# Designing a minibinder for an acyl-CoA thioesterase

The target surface is a stretch of strands flanked by helices and loops, mixing hydrophobic and charged side chains. It belongs to an acyl-CoA thioesterase from an Acholeplasmataceae bacterium, and a 68-residue minibinder covers it with its loops and second helix. Nothing here is measured: all structures and outcomes are computed.

Target sequence: MRVKTKIIPRYQETDQMGVIHHSVYPVWYECGRTDFCKTLGMPFHEIEKRGLSQALVELNVKYHRPAYYGDELELMTELVAVTGVRLVFAYEIYNQKGELINTGLTTLAWLNENFKPQNISRRYPDIYEKLTRVAGGENRQKEKEEEEYLRNFNR

Starting binder: SEESSGFPLFLSDGKPVLLSEFKNEKAFKAFVKEAEEKNKSLYFGGKKLTKEQALELYRAVMEVKNER

A model of the two together, with the target as the first chain:
Amino acid sequence: MRVKTKIIPRYQETDQMGVIHHSVYPVWYECGRTDFCKTLGMPFHEIEKRGLSQALVELNVKYHRPAYYGDELELMTELVAVTGVRLVFAYEIYNQKGELINTGLTTLAWLNENFKPQNISRRYPDIYEKLTRVAGGENRQKEKEEEEYLRNFNR
Amino acid sequence: SEESSGFPLFLSDGKPVLLSEFKNEKAFKAFVKEAEEKNKSLYFGGKKLTKEQALELYRAVMEVKNER
Repeated sequence: MRVKTKIIPRYQETDQMGVIHHSVYPVWYECGRTDFCKTLGMPFHEIEKRGLSQALVELNVKYHRPAYYGDELELMTELVAVTGVRLVFAYEIYNQKGELINTGLTTLAWLNENFKPQNISRRYPDIYEKLTRVAGGENRQKEKEEEEYLRNFNR
Repeated sequence: SEESSGFPLFLSDGKPVLLSEFKNEKAFKAFVKEAEEKNKSLYFGGKKLTKEQALELYRAVMEVKNER
């Protein structure tokens, strides 16, 4: 499952030359995760009511081409790995010319209300099932696939 | 101040904080102390954290990062 998010860069996100600052991309990634979970029928506020939150564990970003104020960007978000305590999302950003400008990877942890890692596979089987069903284009699961995906991304 | 929410951890000035980039708890404690001296707070999911909560969050993130 790949979820599209329209991104219109804002003037305040740029430097004086209209180039988007490198620190903006992780914020766009978060917008993509929000849209992904909403499309899956699991908006974040409902998850939080159940005592779960997500903490960012690792962020990998590759800058292939600059983005500019005035661009019309398309962010593609995909869930590529799920474990009992982790989610891995992958991101691709395309400009209006169809060029790939940015790729990214985020590893997130499930936490309970006491800020402790929470394995969701037993405690929240409904959430876990929804996520595993769509992870890795329906055929990917398991920590081995996560490690291989991370290794290949970093090349 | 008005950045869209969604980064799990932010300083009160809107700057994102990536917990996994701190080498160890000692380095993160120093960062928290420096932020406090500059009158900045840490936020997680829109909730202001105490120093103790920030350290608990750091430990949880590093536990997951380092192993299951």

Replacements are always in the binder, and the residues they contact belong to the target.

## 1. Positions 6 and 20

Two loop residues change: glycine 6 to proline and serine 20 to proline. Gly6 grazes Arg33, while Ser20 hydrogen-bonds to the backbone of Val57.

The pair is predicted to tighten binding and is kept. Pro6 has no steady contact, but Pro20 rests against Leu56, Val57 and Glu58. Added packing and stiffer loops may outweigh the lost hydrogen bond.

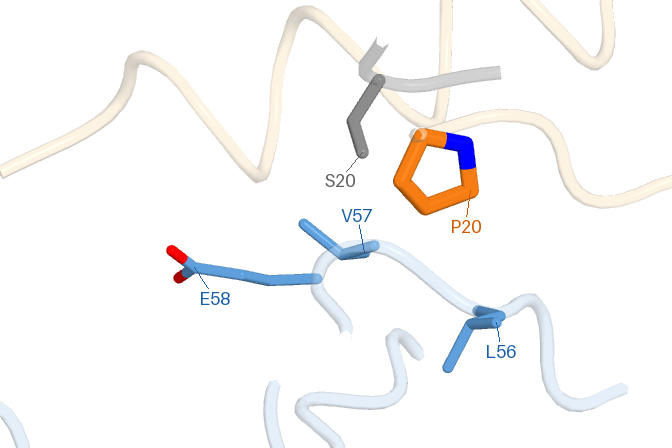
Serine 20 to proline beside Leu56, Val57 and Glu58, with the old side chain gray, the new one orange and target residues blue. These views use one predicted model apiece and draw its polar contacts as dashes; the text follows the consensus of the predictions, so the two can differ.

## 2. Positions 19 and 57

This mutant takes leucine 19 to phenylalanine and leucine 57 to isoleucine. Leu19 brushes the target's Leu56; helical Leu57 packs against Phe115.

Carrying both, the binder is expected to bind less well, so neither stays. Both keep their partners, and the contacts do not explain the loss.

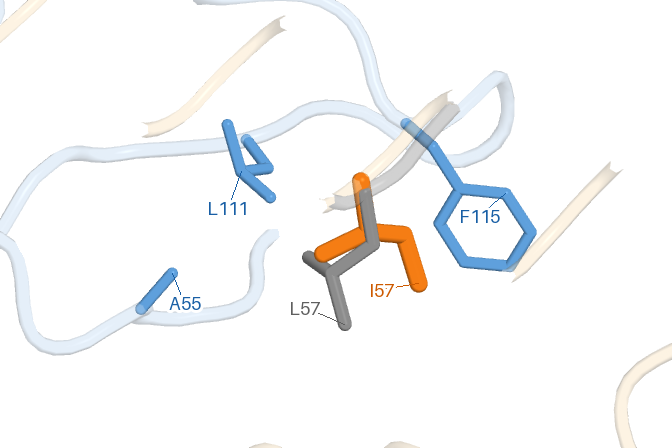
Leucine 57 to isoleucine, with target Ala55, Leu111 and Phe115.

## 3. Positions 60 and 61

In the second helix we change alanine 60 to leucine and valine 61 to alanine, which contact Pro117 and Val57 respectively.

The prediction is a large regression, and the mutant is dropped. No reliable pose emerges; crowding at 60 or lost packing at 61 could be responsible.

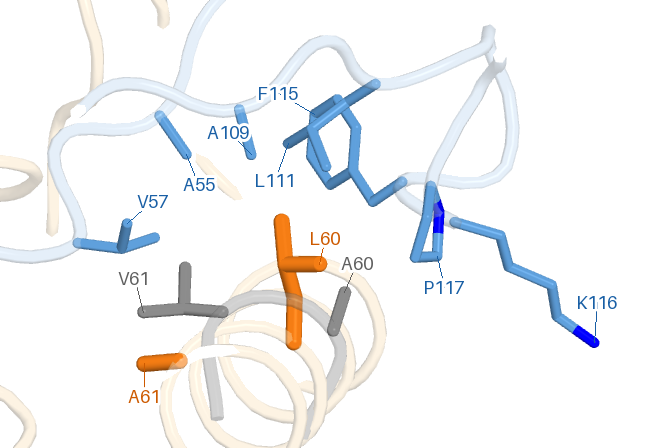
Alanine 60 to leucine and valine 61 to alanine, near target Val57, Leu111 and Pro117.

## 4. Positions 10 and 18

Next come phenylalanine 10 to valine and leucine 18 to phenylalanine. Phe10 has no lasting contact, and Leu18 lies against Pro26.

These replacements leave predicted binding about the same and are not adopted. Val10 gains no partner and Phe18 still meets only Pro26, consistent with little change.

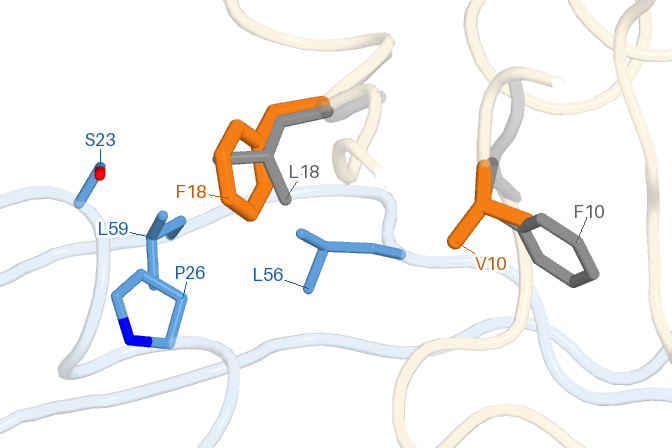
Leucine 18 to phenylalanine and phenylalanine 10 to valine, with target Ser23, Pro26, Leu56 and Leu59.

## 5. Positions 7 and 8

The loop receives phenylalanine 7 to threonine and proline 8 to isoleucine. Phe7 now lacks a steady partner, while Pro8 touches Glu30.

With both, modelled binding improves, and they are carried forward. Thr7 hydrogen-bonds to Arg33, packs against the target's Phe44 and Gln54, and pairs backbone to backbone with Leu56. Ile8 contacts Pro26 and Glu30, and the binder's Phe10 reaches Val27. A small hydroxyl-bearing residue plausibly suits this partly polar patch.

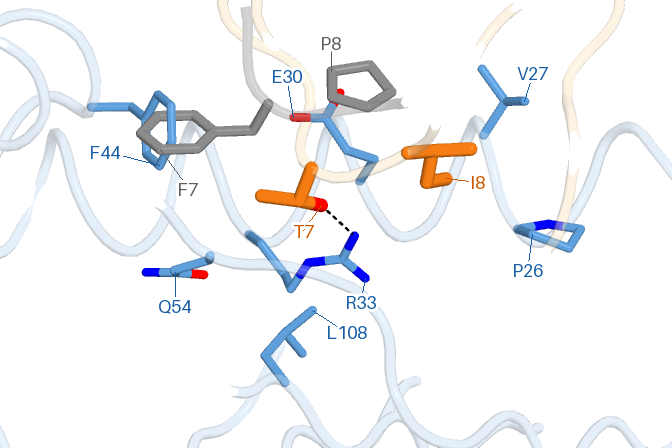
Phenylalanine 7 to threonine and proline 8 to isoleucine, among target Pro26, Glu30, Arg33, Phe44 and Gln54.

## 6. Positions 3, 18 and 60

Here we combine glutamate 3 to tyrosine, leucine 18 to phenylalanine and alanine 60 to glycine. Glu3 skims Thr34, Leu18 contacts Pro26, and Ala60 now meets Leu111.

The computed result is an improvement, and all three stay. Tyr3 and Gly60 touch little, but Phe18 spans Ser23, Pro26 and Leu59, and the binder's Ser5 and Ile8 gain hydrogen bonds to Glu30. Since Phe18 brought no gain in mutant 4, its value may depend on its surroundings.

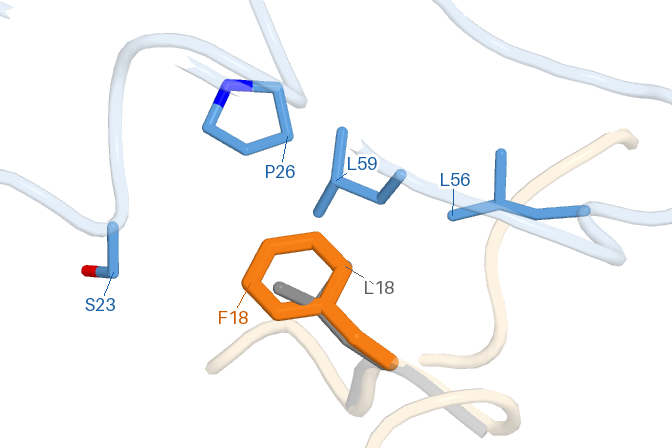
Leucine 18 to phenylalanine, with target Ser23, Pro26, Leu56 and Leu59.

## 7. Positions 5 and 18

The replacements are serine 5 to glutamate and phenylalanine 18 to tryptophan. Ser5 hydrogen-bonds to Glu30; Phe18 covers Ser23, Pro26 and Leu59.

Together they are predicted to loosen binding greatly and are discarded. Glu5 puts a negative charge beside Glu30, and Trp18 shifts to Pro26, Val27 and Leu56. Repulsion and excess bulk are both plausible causes.

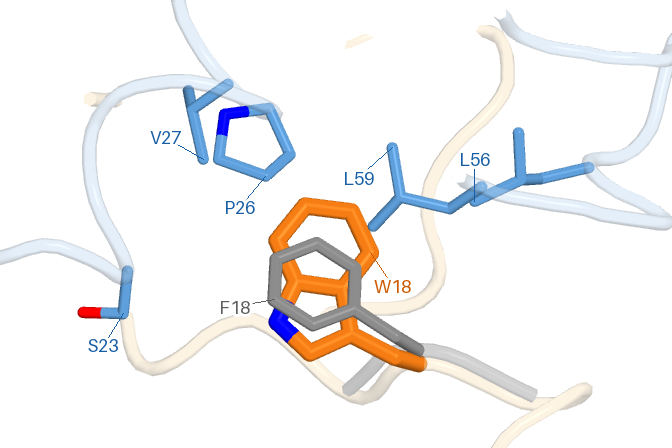
Phenylalanine 18 to tryptophan, near target Ser23, Pro26, Val27, Leu56 and Leu59.

## 8. Positions 4, 35 and 56

We change serine 4 to tyrosine, alanine 35 to valine and glutamate 56 to alanine. Only Glu56 has steady contacts, packing against Phe115 and forming a salt bridge with Lys116.

So modified, the binder is expected to bind better and becomes the best design so far. Tyr4 packs against and hydrogen-bonds to Glu48, Val35 gains no contact, and Ala56 retains Phe115. The salt bridge appears dispensable, perhaps offset by the tyrosine's reach.

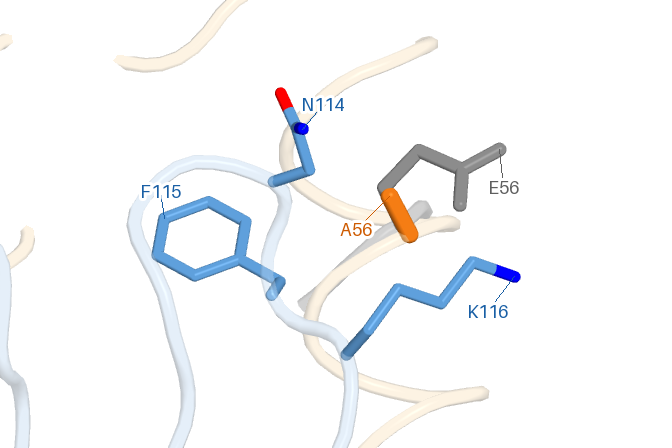
Glutamate 56 to alanine, beside target Asn114, Phe115 and Lys116.

## 9. Positions 18, 44 and 67

This mutant has phenylalanine 18 to leucine, phenylalanine 44 to isoleucine and glutamate 67 to tyrosine. Phe18 spans Ser23, Pro26 and Leu59, the binder's Phe44 contacts Ser53, Ala55 and Phe115, and Glu67 grazes Arg86.

The prediction is a step backward, and the set is rejected. Leu18 keeps only Pro26 and Ile44 scarcely reaches Gln54. Tyr67 meets Val85, apparently too little to compensate for two lost rings.

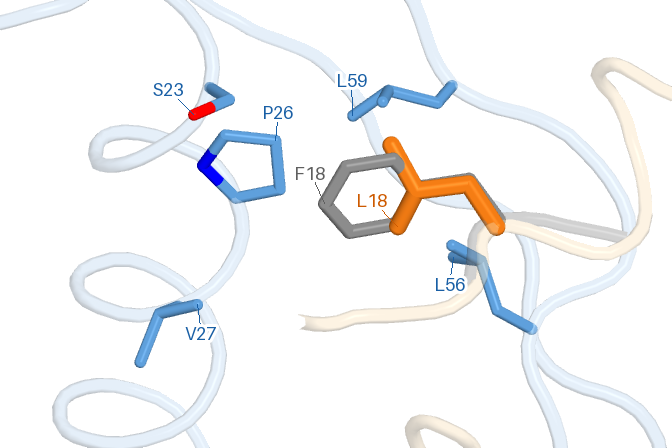
Phenylalanine 18 to leucine, with target Ser23, Pro26 and Leu59.

## 10. Positions 53, 61 and 67

Now we take glutamine 53 to serine, valine 61 to glycine and glutamate 67 to serine. Val61 packs against Val57, while Gln53 and Glu67 only skim Phe115 and Arg86.

These replacements sharply weaken predicted binding and are dropped. The binder has no dependable placement. Gly61 is the likeliest cause, since glycine removes packing and tends to destabilize helices.

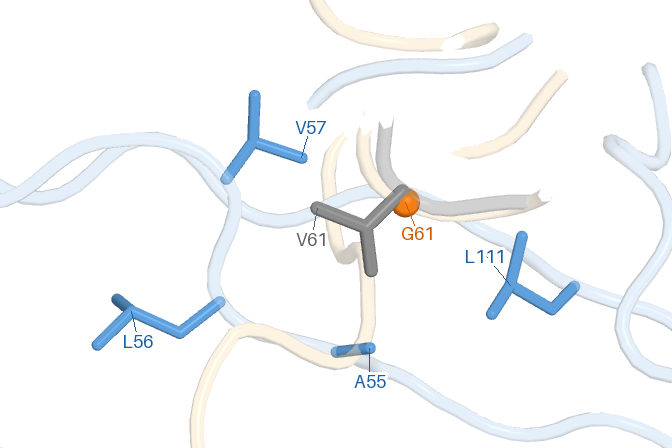
Valine 61 to glycine, laid onto the earlier design's pose near target Ala55, Val57 and Leu111.

## 11. Positions 3, 57 and 61

Next are tyrosine 3 to valine, leucine 57 to methionine and valine 61 to lysine. Tyr3 has no stable partner, Leu57 contacts Phe115, and Val61 contacts Val57.

Carrying these, the binder is predicted to be severely impaired, and none is kept. Its pose is uncertain; a charged lysine probably fits poorly against hydrophobic Val57.

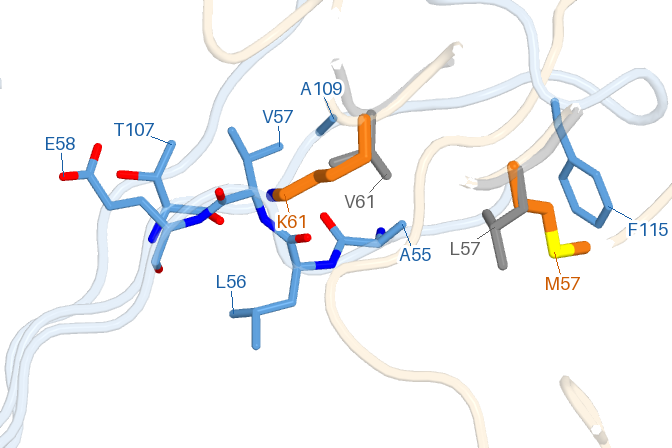
Valine 61 to lysine and leucine 57 to methionine, superimposed on the earlier pose by target Val57 and Phe115.

## 12. Positions 10, 61 and 63

We combine phenylalanine 10 to methionine, valine 61 to glycine and glutamate 63 to isoleucine. The original residues rest on Val27, Val57 and Pro117 respectively.

The computed outcome is far worse, and the mutant is set aside. Again no trustworthy pose appears. Every mutant lacking Val61 shares this result, which implicates that position, although it never changes alone.

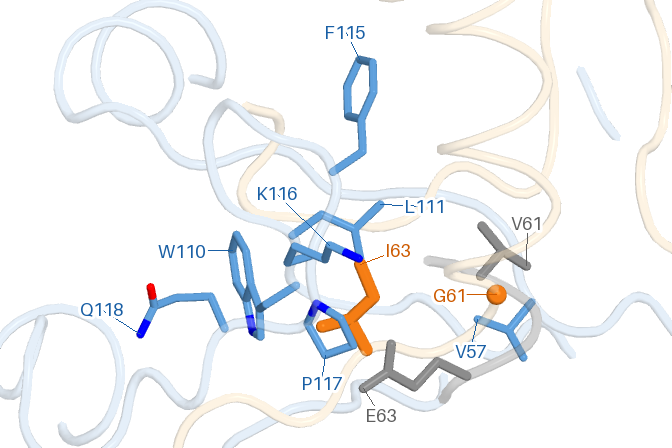
Valine 61 to glycine and glutamate 63 to isoleucine, placed on the earlier pose near target Val57 and Pro117.

## 13. Positions 8, 20 and 21

The replacements are isoleucine 8 to phenylalanine, proline 20 to phenylalanine and glutamate 21 to leucine. Ile8 packs against Glu30 and makes a backbone hydrogen bond to it, Pro20 covers Leu56 through Glu58, and Glu21 brushes Leu59.

Modelled binding loosens greatly, so all are discarded. Both new rings find packing, including on Leu56, and Leu21 finds none. However, the hydrogen bond disappears and the binder's Phe10 and Pro16 leave Val27, suggesting that bulk displaces the loop.

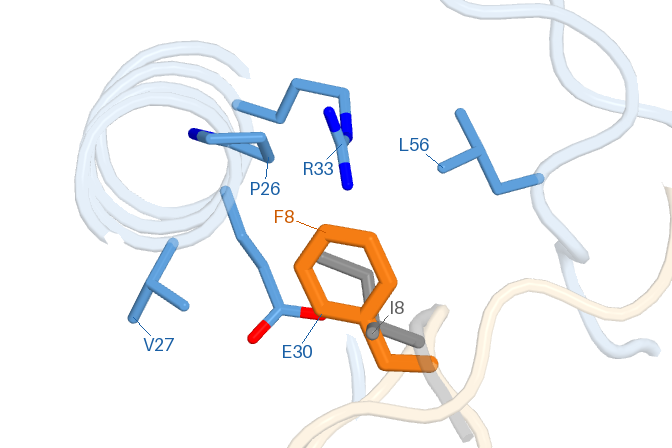
Isoleucine 8 to phenylalanine, among target Pro26, Val27, Glu30 and Leu56.

## 14. Positions 6 and 68

Here we have proline 6 to glycine and arginine 68 to asparagine. Pro6 now contacts Glu30 and the target's Phe44; Arg68 forms salt bridges with Glu58 and Glu146, despite positive Arg86 nearby.

With this pair, the binder is expected to bind less well, and neither stays. Both new residues touch only lightly, and the binder's Tyr4 loses its hydrogen bond to Glu48. A floppier loop and lost charge pairing may each contribute.

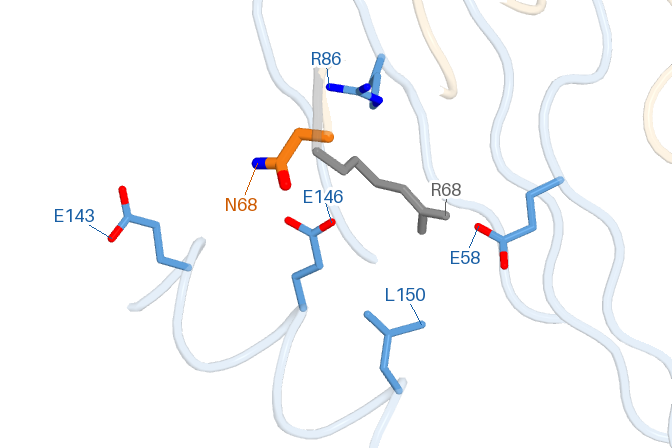
Arginine 68 to asparagine, with target Glu58, Arg86 and Glu146.

## 15. Positions 56, 57 and 67

We introduce alanine 56 to arginine, leucine 57 to tryptophan and glutamate 67 to valine. Ala56 and Leu57 both lean on Phe115, and Glu67 skims Arg86.

The prediction is a major setback, and the mutant is dropped. Trp57 contacts Ala55 and Phe115, while Arg56 and Val67 make only glancing contact. The binder's Pro20 loses its packing on the strand, so larger helix residues may lever the loop away.

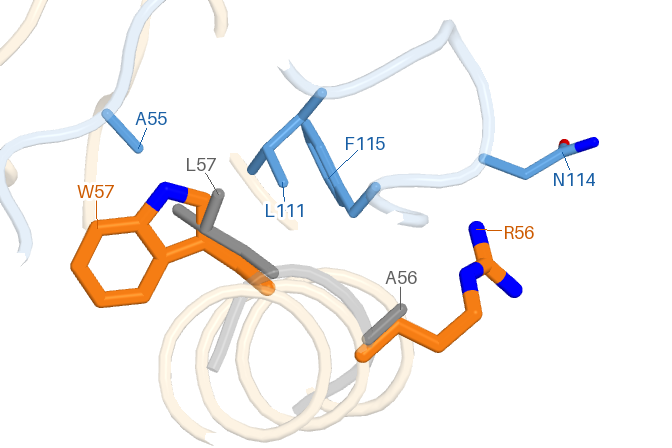
Leucine 57 to tryptophan and alanine 56 to arginine, near target Ala55, Asn114 and Phe115.

## 16. Positions 3, 7 and 67

This mutant carries tyrosine 3 to threonine, threonine 7 to histidine and glutamate 67 to arginine. Thr7 hydrogen-bonds to Glu30 and Arg33 and packs against the target's Phe44 and Gln54; the other two touch little.

The replacements are predicted to weaken binding substantially and are rejected. Thr3 and Arg67 add nothing steady. His7 gains contacts, including Leu108, but the binder's Ile8 loses its hydrogen bond and Phe10 leaves Val27. The larger ring may disturb its neighbors.

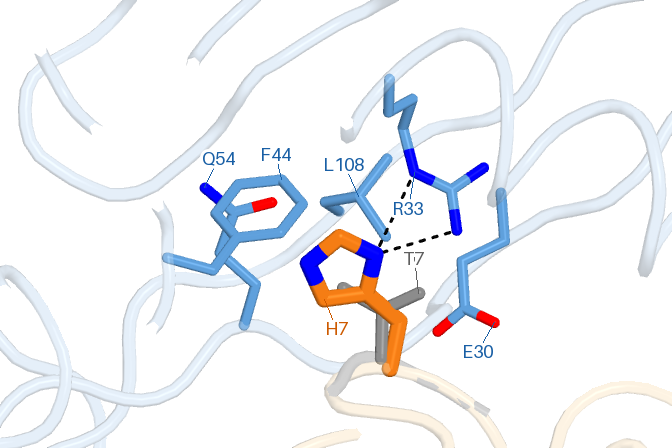
Threonine 7 to histidine, among target Glu30, Arg33, Phe44, Gln54 and Leu108.

## 17. Positions 45 and 67

We change glycine 45 to alanine and glutamate 67 to methionine, loop residues that graze Glu48 and Arg86 respectively.

Carrying both, the binder improves in computed binding, and they are kept. Ala45 remains peripheral, while Met67 settles against Pro117. A flexible hydrophobic chain on that proline ring is a plausible source of the gain.

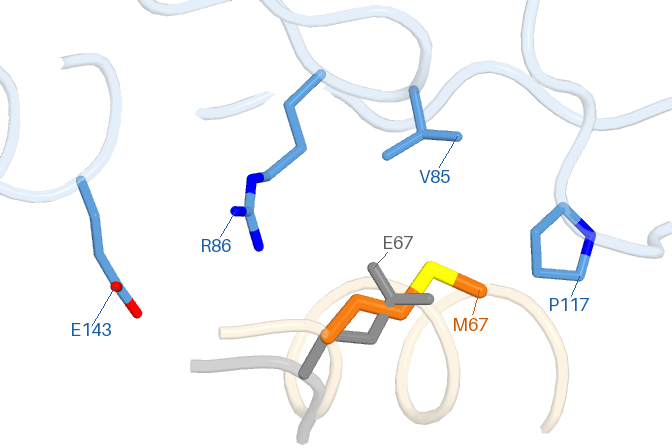
Glutamate 67 to methionine, with target Val85, Arg86 and Pro117.

## 18. Positions 16, 64 and 68

The replacements are proline 16 to threonine, valine 64 to isoleucine and arginine 68 to tyrosine. Pro16 rests on Val27, and Arg68 pairs with Glu58. Val64 contacts Arg86, Ala109 and Pro117, with a backbone hydrogen bond to Arg86.

The predicted outcome is a steep decline, and none is retained. Thr16 scarcely touches the target, and Ile64 loses Arg86. Tyr68 hydrogen-bonds to Arg86 but gives up the salt bridge. The binder's Phe10 and Phe18 also lose packing, so the cost is probably spread across the interface.

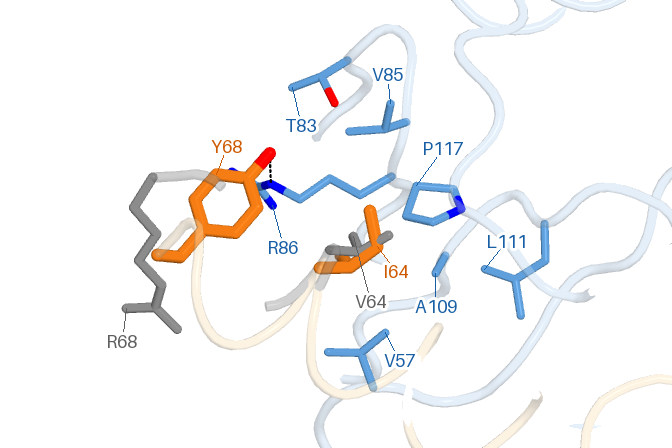
Valine 64 to isoleucine and arginine 68 to tyrosine, near target Arg86, Ala109 and Pro117.

## What the target wants from a binder

The best design overall is mutant 17, which accumulates the replacements of mutants 1, 5, 6 and 8 as well as its own. It is predicted to bind far better than the start, with a confidently modelled interface.

Final binder: SEYYSPTILFLSDGKPVFLPEFKNEKAFKAFVKEVEEKNKSLYFAGKKLTKEQALALYRGVMEVKNMR

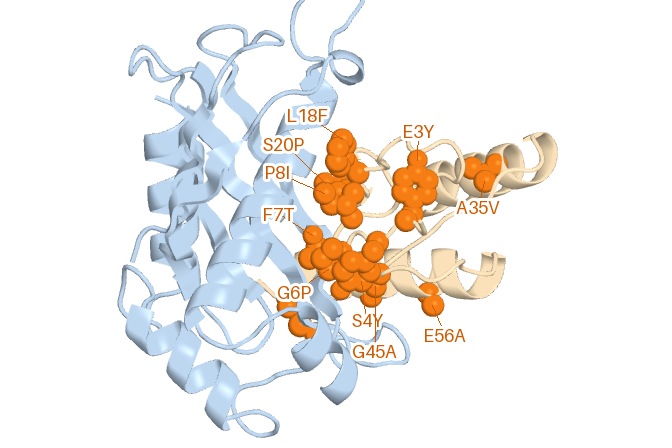
The final complex, with the target pale blue, the binder pale orange and side chains that differ from the start as orange spheres.

Because replacements come in groups, preferences at single positions are inferences. On the polar side, the predictions favor a binder loop rich in hydroxyls: Tyr4 for the target's Glu48, Ser5 for Glu30, and Thr7 for Glu30 and Arg33, supported by Pro6 and Ile8. Further along, they favor binder Phe10 and Pro16 on Val27, Phe18 over Pro26 and Leu59, and compact Pro20 on the strand.

Elsewhere they favor closely fitted hydrophobic groups: the binder's Phe44, Ala56 and Leu57 around Phe115, Val61 on Val57, and Val64 and Met67 against Pro117. Positive Arg68 complements the target's Glu58.

They disfavor replacing Val61, placing an acid beside the target's Glu30, giving up the binder's phenylalanines at 18 and 44, and introducing larger rings at 7, 8, 18, 20 or 57, where new local contacts come with losses elsewhere.